How does a binder take hold of a surface where oily and aromatic side chains, charged groups and the exposed backbone of a strand all lie side by side? Each asks for a different partner, and every polar group that gets buried needs something in exchange for the water it loses. That is the problem posed by this site on a phosphoribulokinase/uridine kinase domain-containing protein from Nostocales.

Here is the target: MSDTRSSVIETIADTLIERAVALPSRVLRVAVTGITASGKSTLAQEVEQTLAKRGRSCINIAVDDFHNPRSLRHRRGRESAEGYYFDAYNYPLLIKLVLAPLGSGGNLVYQARGFDLETDALLEDEPKKANPGDIFLFAASFLLRPELVSYFDYRIYVDTDFEVAEQRGVNRDAAQLGSRENALHLYRQRYHAAQRIYFAQSNPVQHADALVKNNNLEEPILFFRAYH

And here is our starting binder, a nanobody of 123 residues: QVQLQESGGGLVQPGGSLRLSCAASGDTSSINAVGWYRQAPGHQRELVAVKLSDGTTFYTESVKGRFTISRDNARKMVYLQMNSLKPEDTAVYYCNAARWSSGGSYSDAEHYWGQGTQVTVSS

Structure prediction before any mutation:
């Protein structure tokens, strides 16, 4: 990790700690979002590791553990952009099991997982109790959609150009998707096409508290929203 | 299609202020974002401030609280008010306009650039 990237991660960690301290009886729910292959998951992991080194409790919730059943998420076809944006994830379940219990008026009892992709079934995970001051990170592509955006206390948008993310994603996923050609097709027809539907429905950047320009992994640039 | 021309640069002492102006001409009706970038000798060009068409504004940490971006749509002007200037603010400043289609974003925008204006902060 470069000195520049480390400085950005440390600044994000400082910001999240400051925000968490301002909510003394609650937890901080943090969205780390961006297009597919933007680097949002890596950034969330780096922030989590930095918070852990500082002795702060940080829980990373895997939104992939909140999928819809296969019959629903593939009903528009396996390569459908609309299917990915509208049908892939069970956002009501994520709200019920995690976001609402951790929010205002909640009891801080949550379930970290709701769905098992291997069995294609709902998962009854062991309930867990959060402590005041805990920081929860959510790394996923569509977190600032209208039905979710108000549940997050701090929102980080990982801003990577589509061309950059496409190349990273194709390089990462080609073997699993059968070839570079298959990966490129799926990125264009499903993953990034879904991001464009999302942007047309709303402008998720306008809801962000911070932007991370992540085109150069060694030299990310951190921006903060101006409040008035 | 969109032409940008900066003005207002110059030499200023540390702690001083400058206001940069950017006149836009051509087809400006669908600009989604305006911004200011800067480039110091031997460094890459970096974004320092951006303002979206809905008024949402972002700044880098190094200029937050000191710089203010604003836009006058009627006059087709973009401004950067720079206060409490430091030697490390010395750079060529570029006005930027960005346009994208429905379903696009800043990350795949078409960018238009001015020719730049020099800001020098030294005693």
């Amino acid at each position: 990790m470069s000195d520049t990237r480390s400085s950005v991660i440390e600044t994000i960690a400082d910001t999240l700690i400051e925000r968490a301290v301002a909510l003394p009886s609650r937890v901080l729910r943090v969205a780390v979002t961006g297009i597919t292959a933007s680097g949002k998951s890596t950034l969330a992991q780096e922030v989590e590791q930095t918070l852990a080194k500082r002795g702060r409790s940080c829980i990373n919730i895997a939104v992939d553990d909140f999928h819809n059943p296969r019959s629903l998420r593939h009903r528009r076809g396996r390569e459908s952009a609309e299917g990915y944006y509208f049908d892939a994830y069970n956002y009501p379940l994520l709200i019920k099991l995690v976001l609402a219990p951790l929010g205002s008026g909640g009891n801080l009892v949550y379930q970290a997982r709701g769905f098992d992709l291997e069995t294609d079934a709902l998962l009854e995970d062991e309930p867990k109790k959060a402590n005041p001051g805990d920081i929860f990170l959510f790394a996923a592509s569509f977190l600032l959609r209208p039905e979710l955006v108000s549940y997050f206390d701090y929102r980080i948008y990982v801003d990577t150009d589509f061309e950059v993310a496409e190349q990273r994603g194709v390089n990462r996923d080609a073997a699993q998707l059968g070839s570079r050609e298959n990966a490129l097709h799926l990125y264009r027809q499903r993953y990034h096409a879904a991001q464009r539907i999302y942007f047309a429905q709303s402008n998720p950047v306008q809801h962000a508290d911070a932007l991370v320009k992540n085109n150069n992994l060694e030299e990310p640039i951190l921006f903060f929203r101006a409040y008035h | 299609q969109v032409q940008l021309q900066e003005s207002g640069g110059g030499l200023v002492q540390p702690g001083g202020s400058l206001r940069l102006s950017c006149a836009a001409s051509g087809d400006t009706s669908s600009i989604n974002a305006v911004g200011w970038y800067r480039q110091a000798p031997g460094h890459q060009r970096e974004l320092v401030a951006v303002k979206l068409s809905d008024g949402t504004t972002f700044y880098t940490e190094s200029v937050k609280g000191r710089f203010t971006i604003s836009r006058d749509n009627a006059r087709k002007m973009v401004y950067l008010q720079m206060n409490s200037l430091k030697p490390e603010d010395t750079a060529v400043y570029y006005c930027n306009a960005a346009r994208w289609s429905s379903g696009g974003s800043y990350s795949d925008a078409e960018h238009y650039w001015g020719q730049g204006t020099q800001v020098t902060v030294s005693s």

Residues are numbered sequentially along each chain, with no antibody numbering scheme. Every structure and every shift in binding comes from a computational prediction, not a measurement.

At the start, the binder's CDR2 lies along the end of the target chain. Its Thr57 and Tyr59 make backbone hydrogen bonds with the target's Ala226 and Phe224, while its Phe58 sits among mostly nonpolar side chains. Framework residues rest against the target's Phe223 and Phe224, and CDR3 reaches toward the target's Phe162, Arg196 and Phe199. We compare each design with the best one so far, which I'll call the parent.

We begin in CDR2 with Thr56 to Val, and due to this change the predicted interaction is reinforced. Threonine lies against the target's Gln206. Valine keeps that contact and also meets the target's Arg225. The two side chains have nearly the same shape, with a methyl in place of a hydroxyl, so a nonpolar surface probably sits better against the carbon portions of these neighbours. We carry Val56 forward.

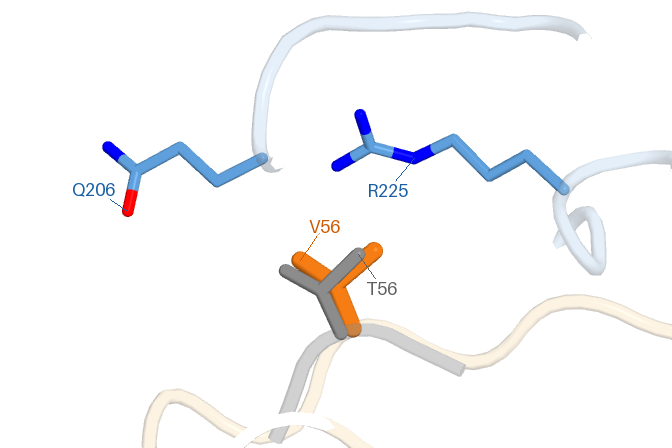
Thr56 to Val beside the target's Gln206 and Arg225, with the old side chain in gray, the new one in orange and target residues in blue. The close-ups each come from a single predicted structure, whose polar contacts are dashed; a bond that most other predictions lack is treated as absent in the text.

Over in CDR3, the outcome of Ser102 to Gly is a large loss in modelled engagement of the target. Serine only grazes the target's Ala200, and glycine makes no lasting contact, which hardly explains so large an effect. Perhaps glycine's extra backbone freedom loosens the loop. Ser102 stays.

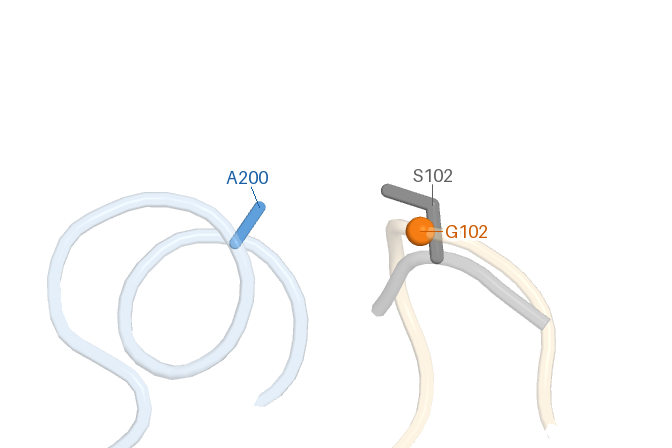
Ser102 to Gly, shown with the target's Ala200.

If we change the next residue, Gly103 to Pro, binding is predicted to be far poorer. The glycine backbone makes a hydrogen bond to the target's Arg196, whereas the proline design cannot be placed on the target reliably. Proline restricts the backbone and has no amide hydrogen, so it may prevent the loop from taking the shape that this bond requires.

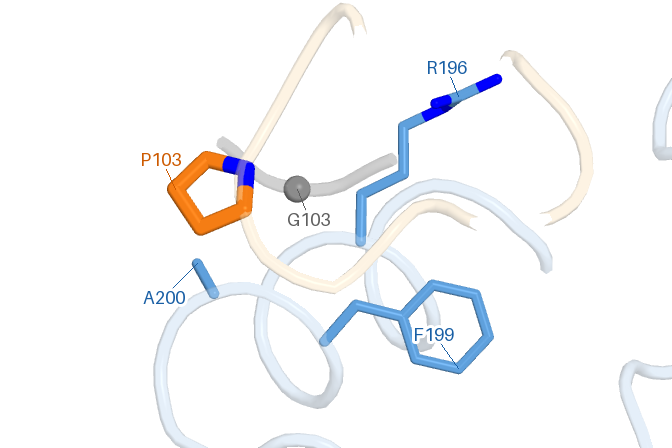
Gly103 to Pro, laid onto the parent's pose, with the target's Arg196, Phe199 and Ala200.

Further along CDR3 we assess Asp108 to Glu, and this design is computed to bind much less strongly than the parent. Aspartate forms a salt bridge with the target's Arg196. Glutamate keeps the bridge and also touches the target's Phe162, so the contacts alone don't account for the loss. One possibility is that the loop has to shift to accommodate the extra methylene.

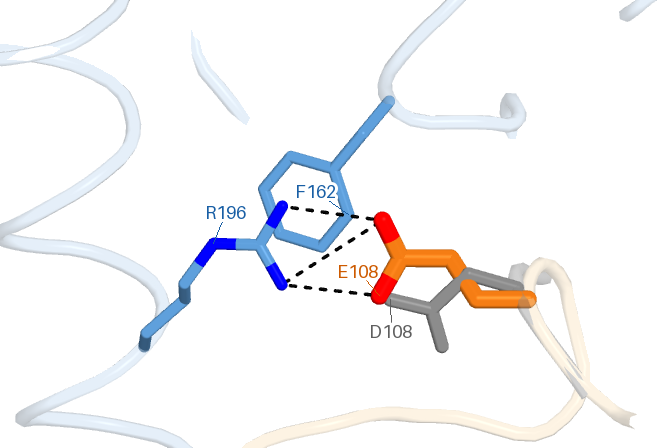
Asp108 to Glu, with the target's Phe162 and Arg196.

Now a note on Asp108 to Arg: it sharply weakens predicted affinity. Where the parent has its salt bridge, we now have a long, positive side chain and no dependable binding arrangement. Repulsion from the target's Arg196 is a natural reading, although the added length may matter too. We keep the aspartate.

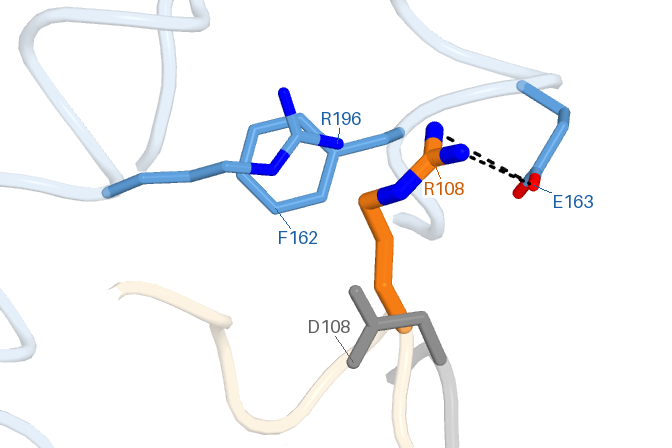
Asp108 to Arg, with the target's Phe162, Glu163 and Arg196.

If Phe58 to Ile goes ahead in CDR2, the parent is expected to be the better binder by far. The phenylalanine nestles among the target's Val205, Ala208, Leu211, Phe223, Phe224 and Arg225. With isoleucine, the binder's position becomes uncertain. Isoleucine is hydrophobic too, but it is smaller and branches close to the backbone, so it presumably cannot fill the space as a flat ring does.

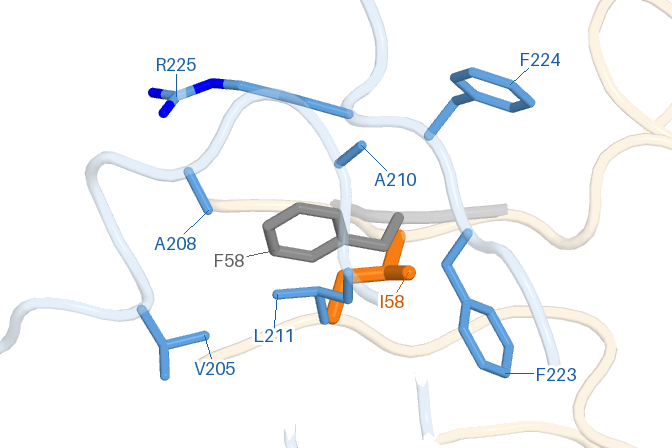
Phe58 to Ile, superimposed on the parent's pose, with target residues including Ala208, Leu211, Phe223 and Phe224.

Next door we try Thr57 to Glu, and owing to this change the modelled interaction is strengthened. The backbone hydrogen bond to the target's Ala226 survives, and glutamate adds a hydrogen bond to the target's His228. The binder's Phe58 also picks up the target's Ala210. It seems this position can hold its backbone pairing while a longer, polar side chain reaches for another partner. Glu57 joins Val56 in the parent.

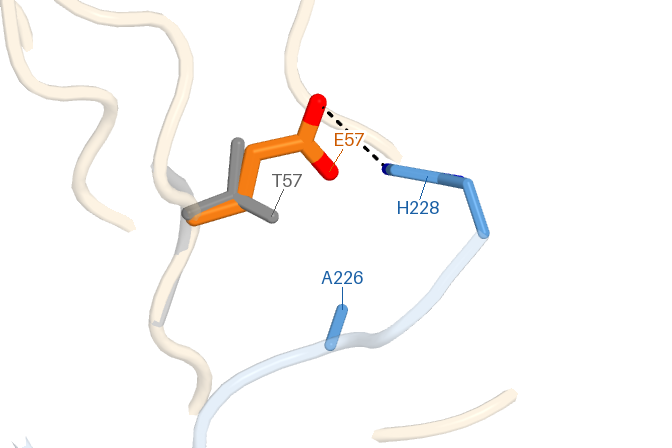
Thr57 to Glu, alongside the target's Ala226 and His228.

For Phe58 to Met, the predicted outcome is a large loss of engagement. Methionine still reaches the target's Ala208, Leu211, Phe224 and Arg225, but gives up Ala210 and Phe223. The binder's Val56 regains a touch on the target's Gln206, a contact that comes and goes, without making up the difference. A flexible chain is apparently a poor substitute for a broad, rigid ring.

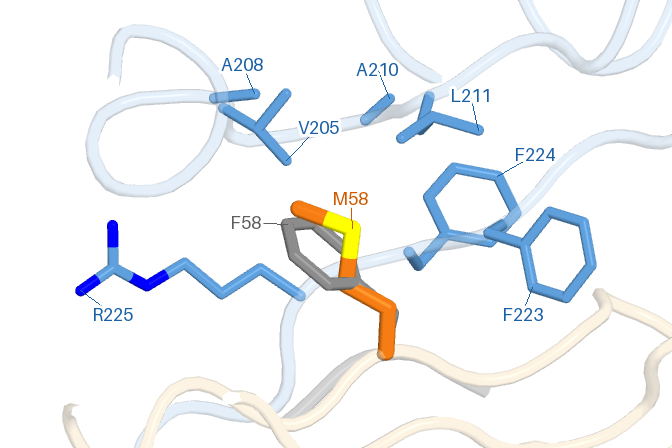
Phe58 to Met, amid target residues including Ala208, Ala210, Leu211 and Phe223.

If we make Asp108 to Ser in CDR3, binding is expected to be poorer. Serine preserves the contact with the target's Phe162 but has no charge to pair with Arg196, and elsewhere the binder's Phe58 slips away from the target's Ala210. The setback is milder than with glutamate or arginine, though the parent has since changed. That suggests size matters here as well as charge.

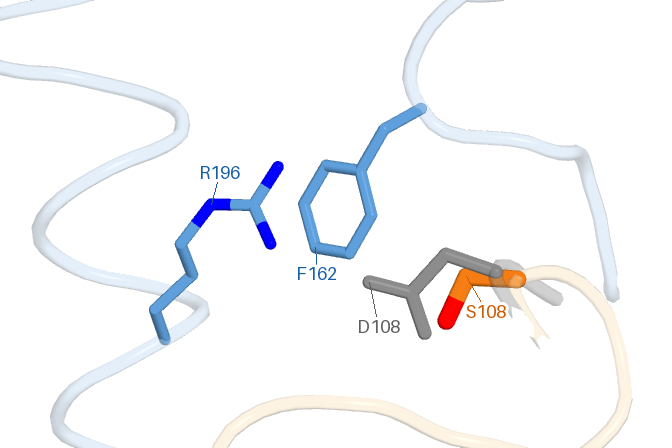
Asp108 to Ser, with the target's Phe162 and Arg196.

Back in CDR2 we assess Leu52 to Phe, and this design is predicted to bind more strongly than the parent. Both side chains lie against the target's Gln206, and with phenylalanine the binder's Val56 touches that glutamine again. Position 52 gains no new partner, so my inference is a better fit, with the ring offering a broader face to the glutamine. Phe52 is carried forward with Val56 and Glu57.

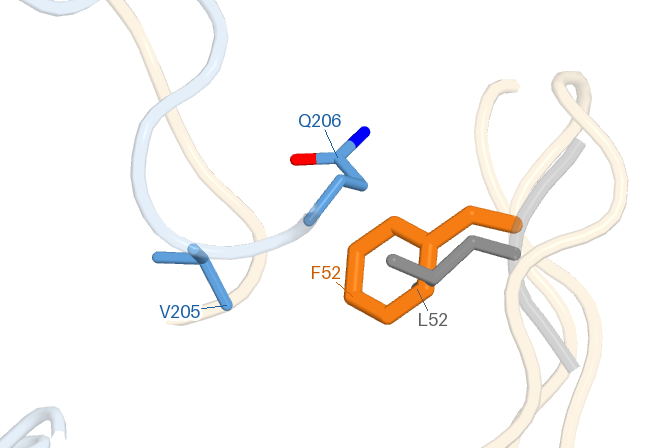
Leu52 to Phe, near the target's Val205 and Gln206.

A note next on Phe58 to Val: it greatly weakens computed affinity. The parent's ring spans the patch around the target's Leu211 and Phe223, while the valine design finds no convincing placement. Valine is shorter still than isoleucine and probably leaves much of that patch uncovered.

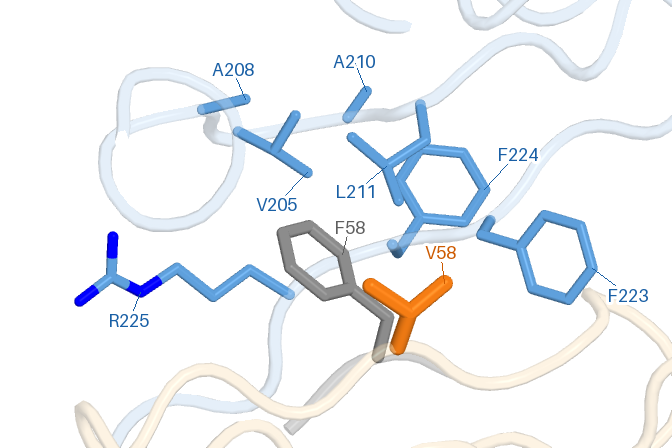
Phe58 to Val, overlaid on the parent's pose, with target residues including Ala210, Leu211, Phe223 and Arg225.

Should Phe52 to Glu go ahead, the parent is predicted to remain much the better binder. We give up the ring that rests on the target's Gln206, and no trustworthy arrangement of the complex emerges. Leucine and phenylalanine are both accommodated here, so the likely trouble is putting a carboxylate in a partly sheltered spot, where it sheds water without enough compensation.

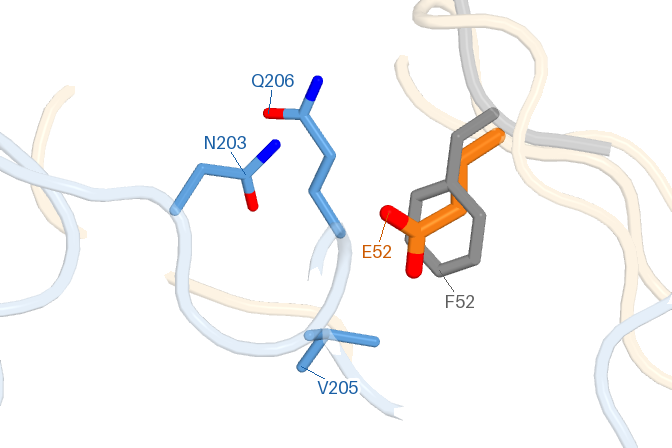
Phe52 to Glu, with the target's Asn203, Val205 and Gln206.

Then comes Phe58 to Leu, and due to this change the predicted interaction is badly undermined. The parent's packing against the target's Leu211, Phe223 and their neighbours gives way to an uncertain pose. Leucine branches further from the backbone than isoleucine or valine, so early branching cannot be the whole explanation. What all of these replacements lack, methionine included, is the size and flatness of the aromatic ring.

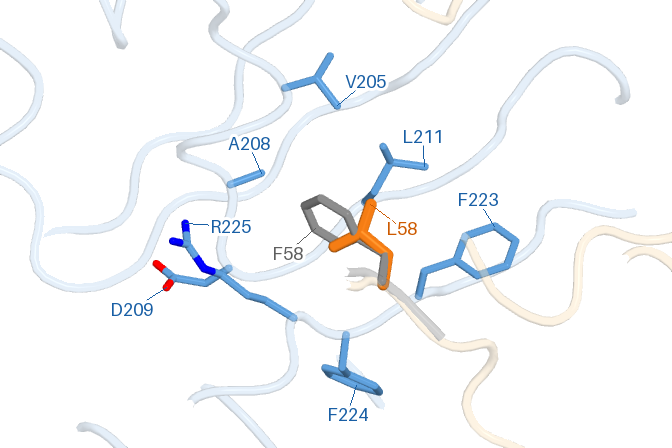
Phe58 to Leu, among target residues including Val205, Leu211, Phe223 and Phe224.

In CDR3, the outcome of Ser107 to Phe is essentially no change in modelled engagement. Serine touches the target's Asp161, whereas phenylalanine reaches its Asp159, Val205 and Leu211. Meanwhile the binder's Asp54 loses the target's Gln206, and the binder's Phe58 loses the target's Phe223. New packing in one place may simply be paid for in another, and the parent keeps Ser107.

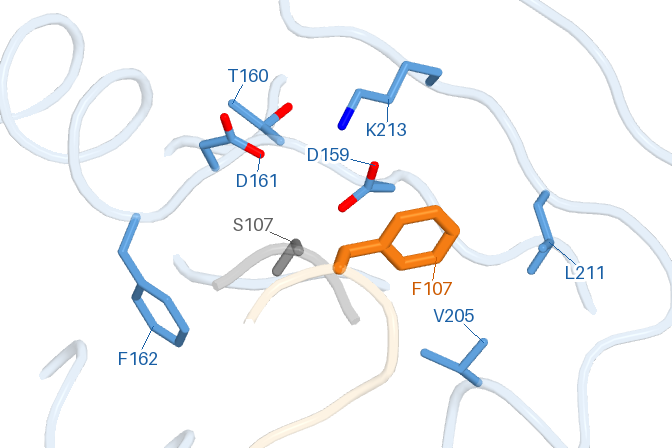
Ser107 to Phe, with target residues including Asp159, Asp161, Val205 and Leu211.

If we make Gly103 to Lys in the same loop, binding is predicted to be poorer. Like glycine in this parent, lysine only brushes the target's Arg196, Phe199 and Ala200, and the binder's Ser107 now loses the target's Asp161. A positive charge near Arg196 may be unwelcome. Taken together with proline, though, the result suggests a loop shape that is easiest for glycine, so Gly103 stays.

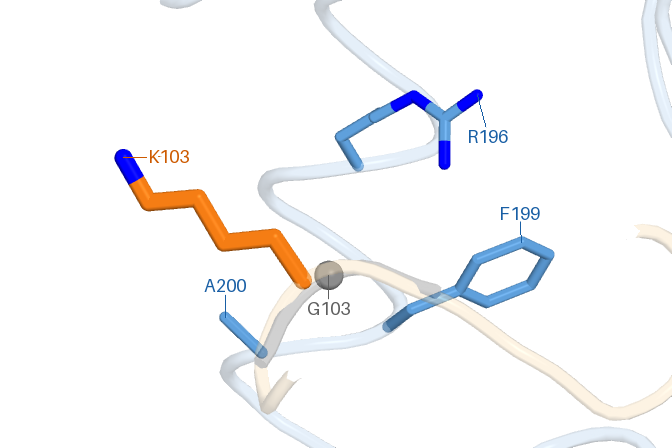
Gly103 to Lys, with the target's Arg196, Phe199 and Ala200.

The best design overall therefore combines Leu52 to Phe, Thr56 to Val and Thr57 to Glu, all in CDR2. It is predicted to bind far better than the starting nanobody, and its interface is modelled with confidence.

Here is its sequence: QVQLQESGGGLVQPGGSLRLSCAASGDTSSINAVGWYRQAPGHQRELVAVKFSDGVEFYTESVKGRFTISRDNARKMVYLQMNSLKPEDTAVYYCNAARWSSGGSYSDAEHYWGQGTQVTVSS

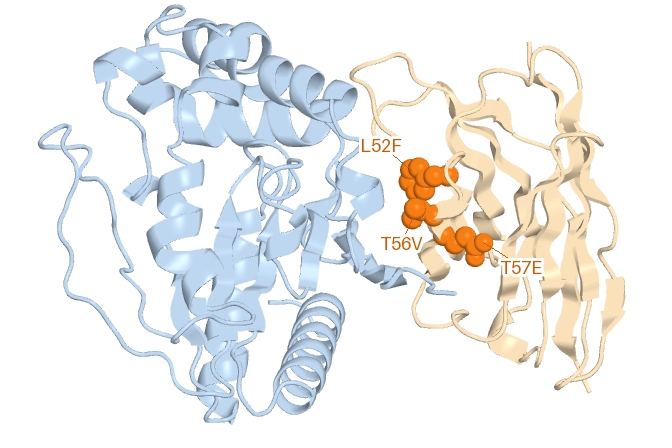
The whole final complex, with the target in pale blue, the binder in pale orange and the side chains that differ from the start as orange spheres.

So what does this target want? The predictions favor a CDR2 whose backbone, at positions 57 and 59, pairs with the target's Ala226 and Phe224, with Phe58 in between covering the patch around the target's Leu211 and Phe223. The binder's framework residues Leu47, Thr60, Glu61 and Lys64 flank this region, though they go untested. Near the target's Gln206, the preference is for nonpolar side chains, an aromatic one at binder position 52 and valine at 56. Glutamate is favored at 57, although its hydrogen bond to the target's His228 does not appear in the final model.

In CDR3, the predictions favor keeping Ser102, Gly103 and the short, negative Asp108 opposite the target's Arg196, and they show no net benefit from a ring at 107. They argue against an aliphatic replacement at 58, a negative charge at 52, a longer or uncharged side chain at 108, and changes likely to loosen or reshape the loop at 102 and 103, even where its contact with the target looks slight.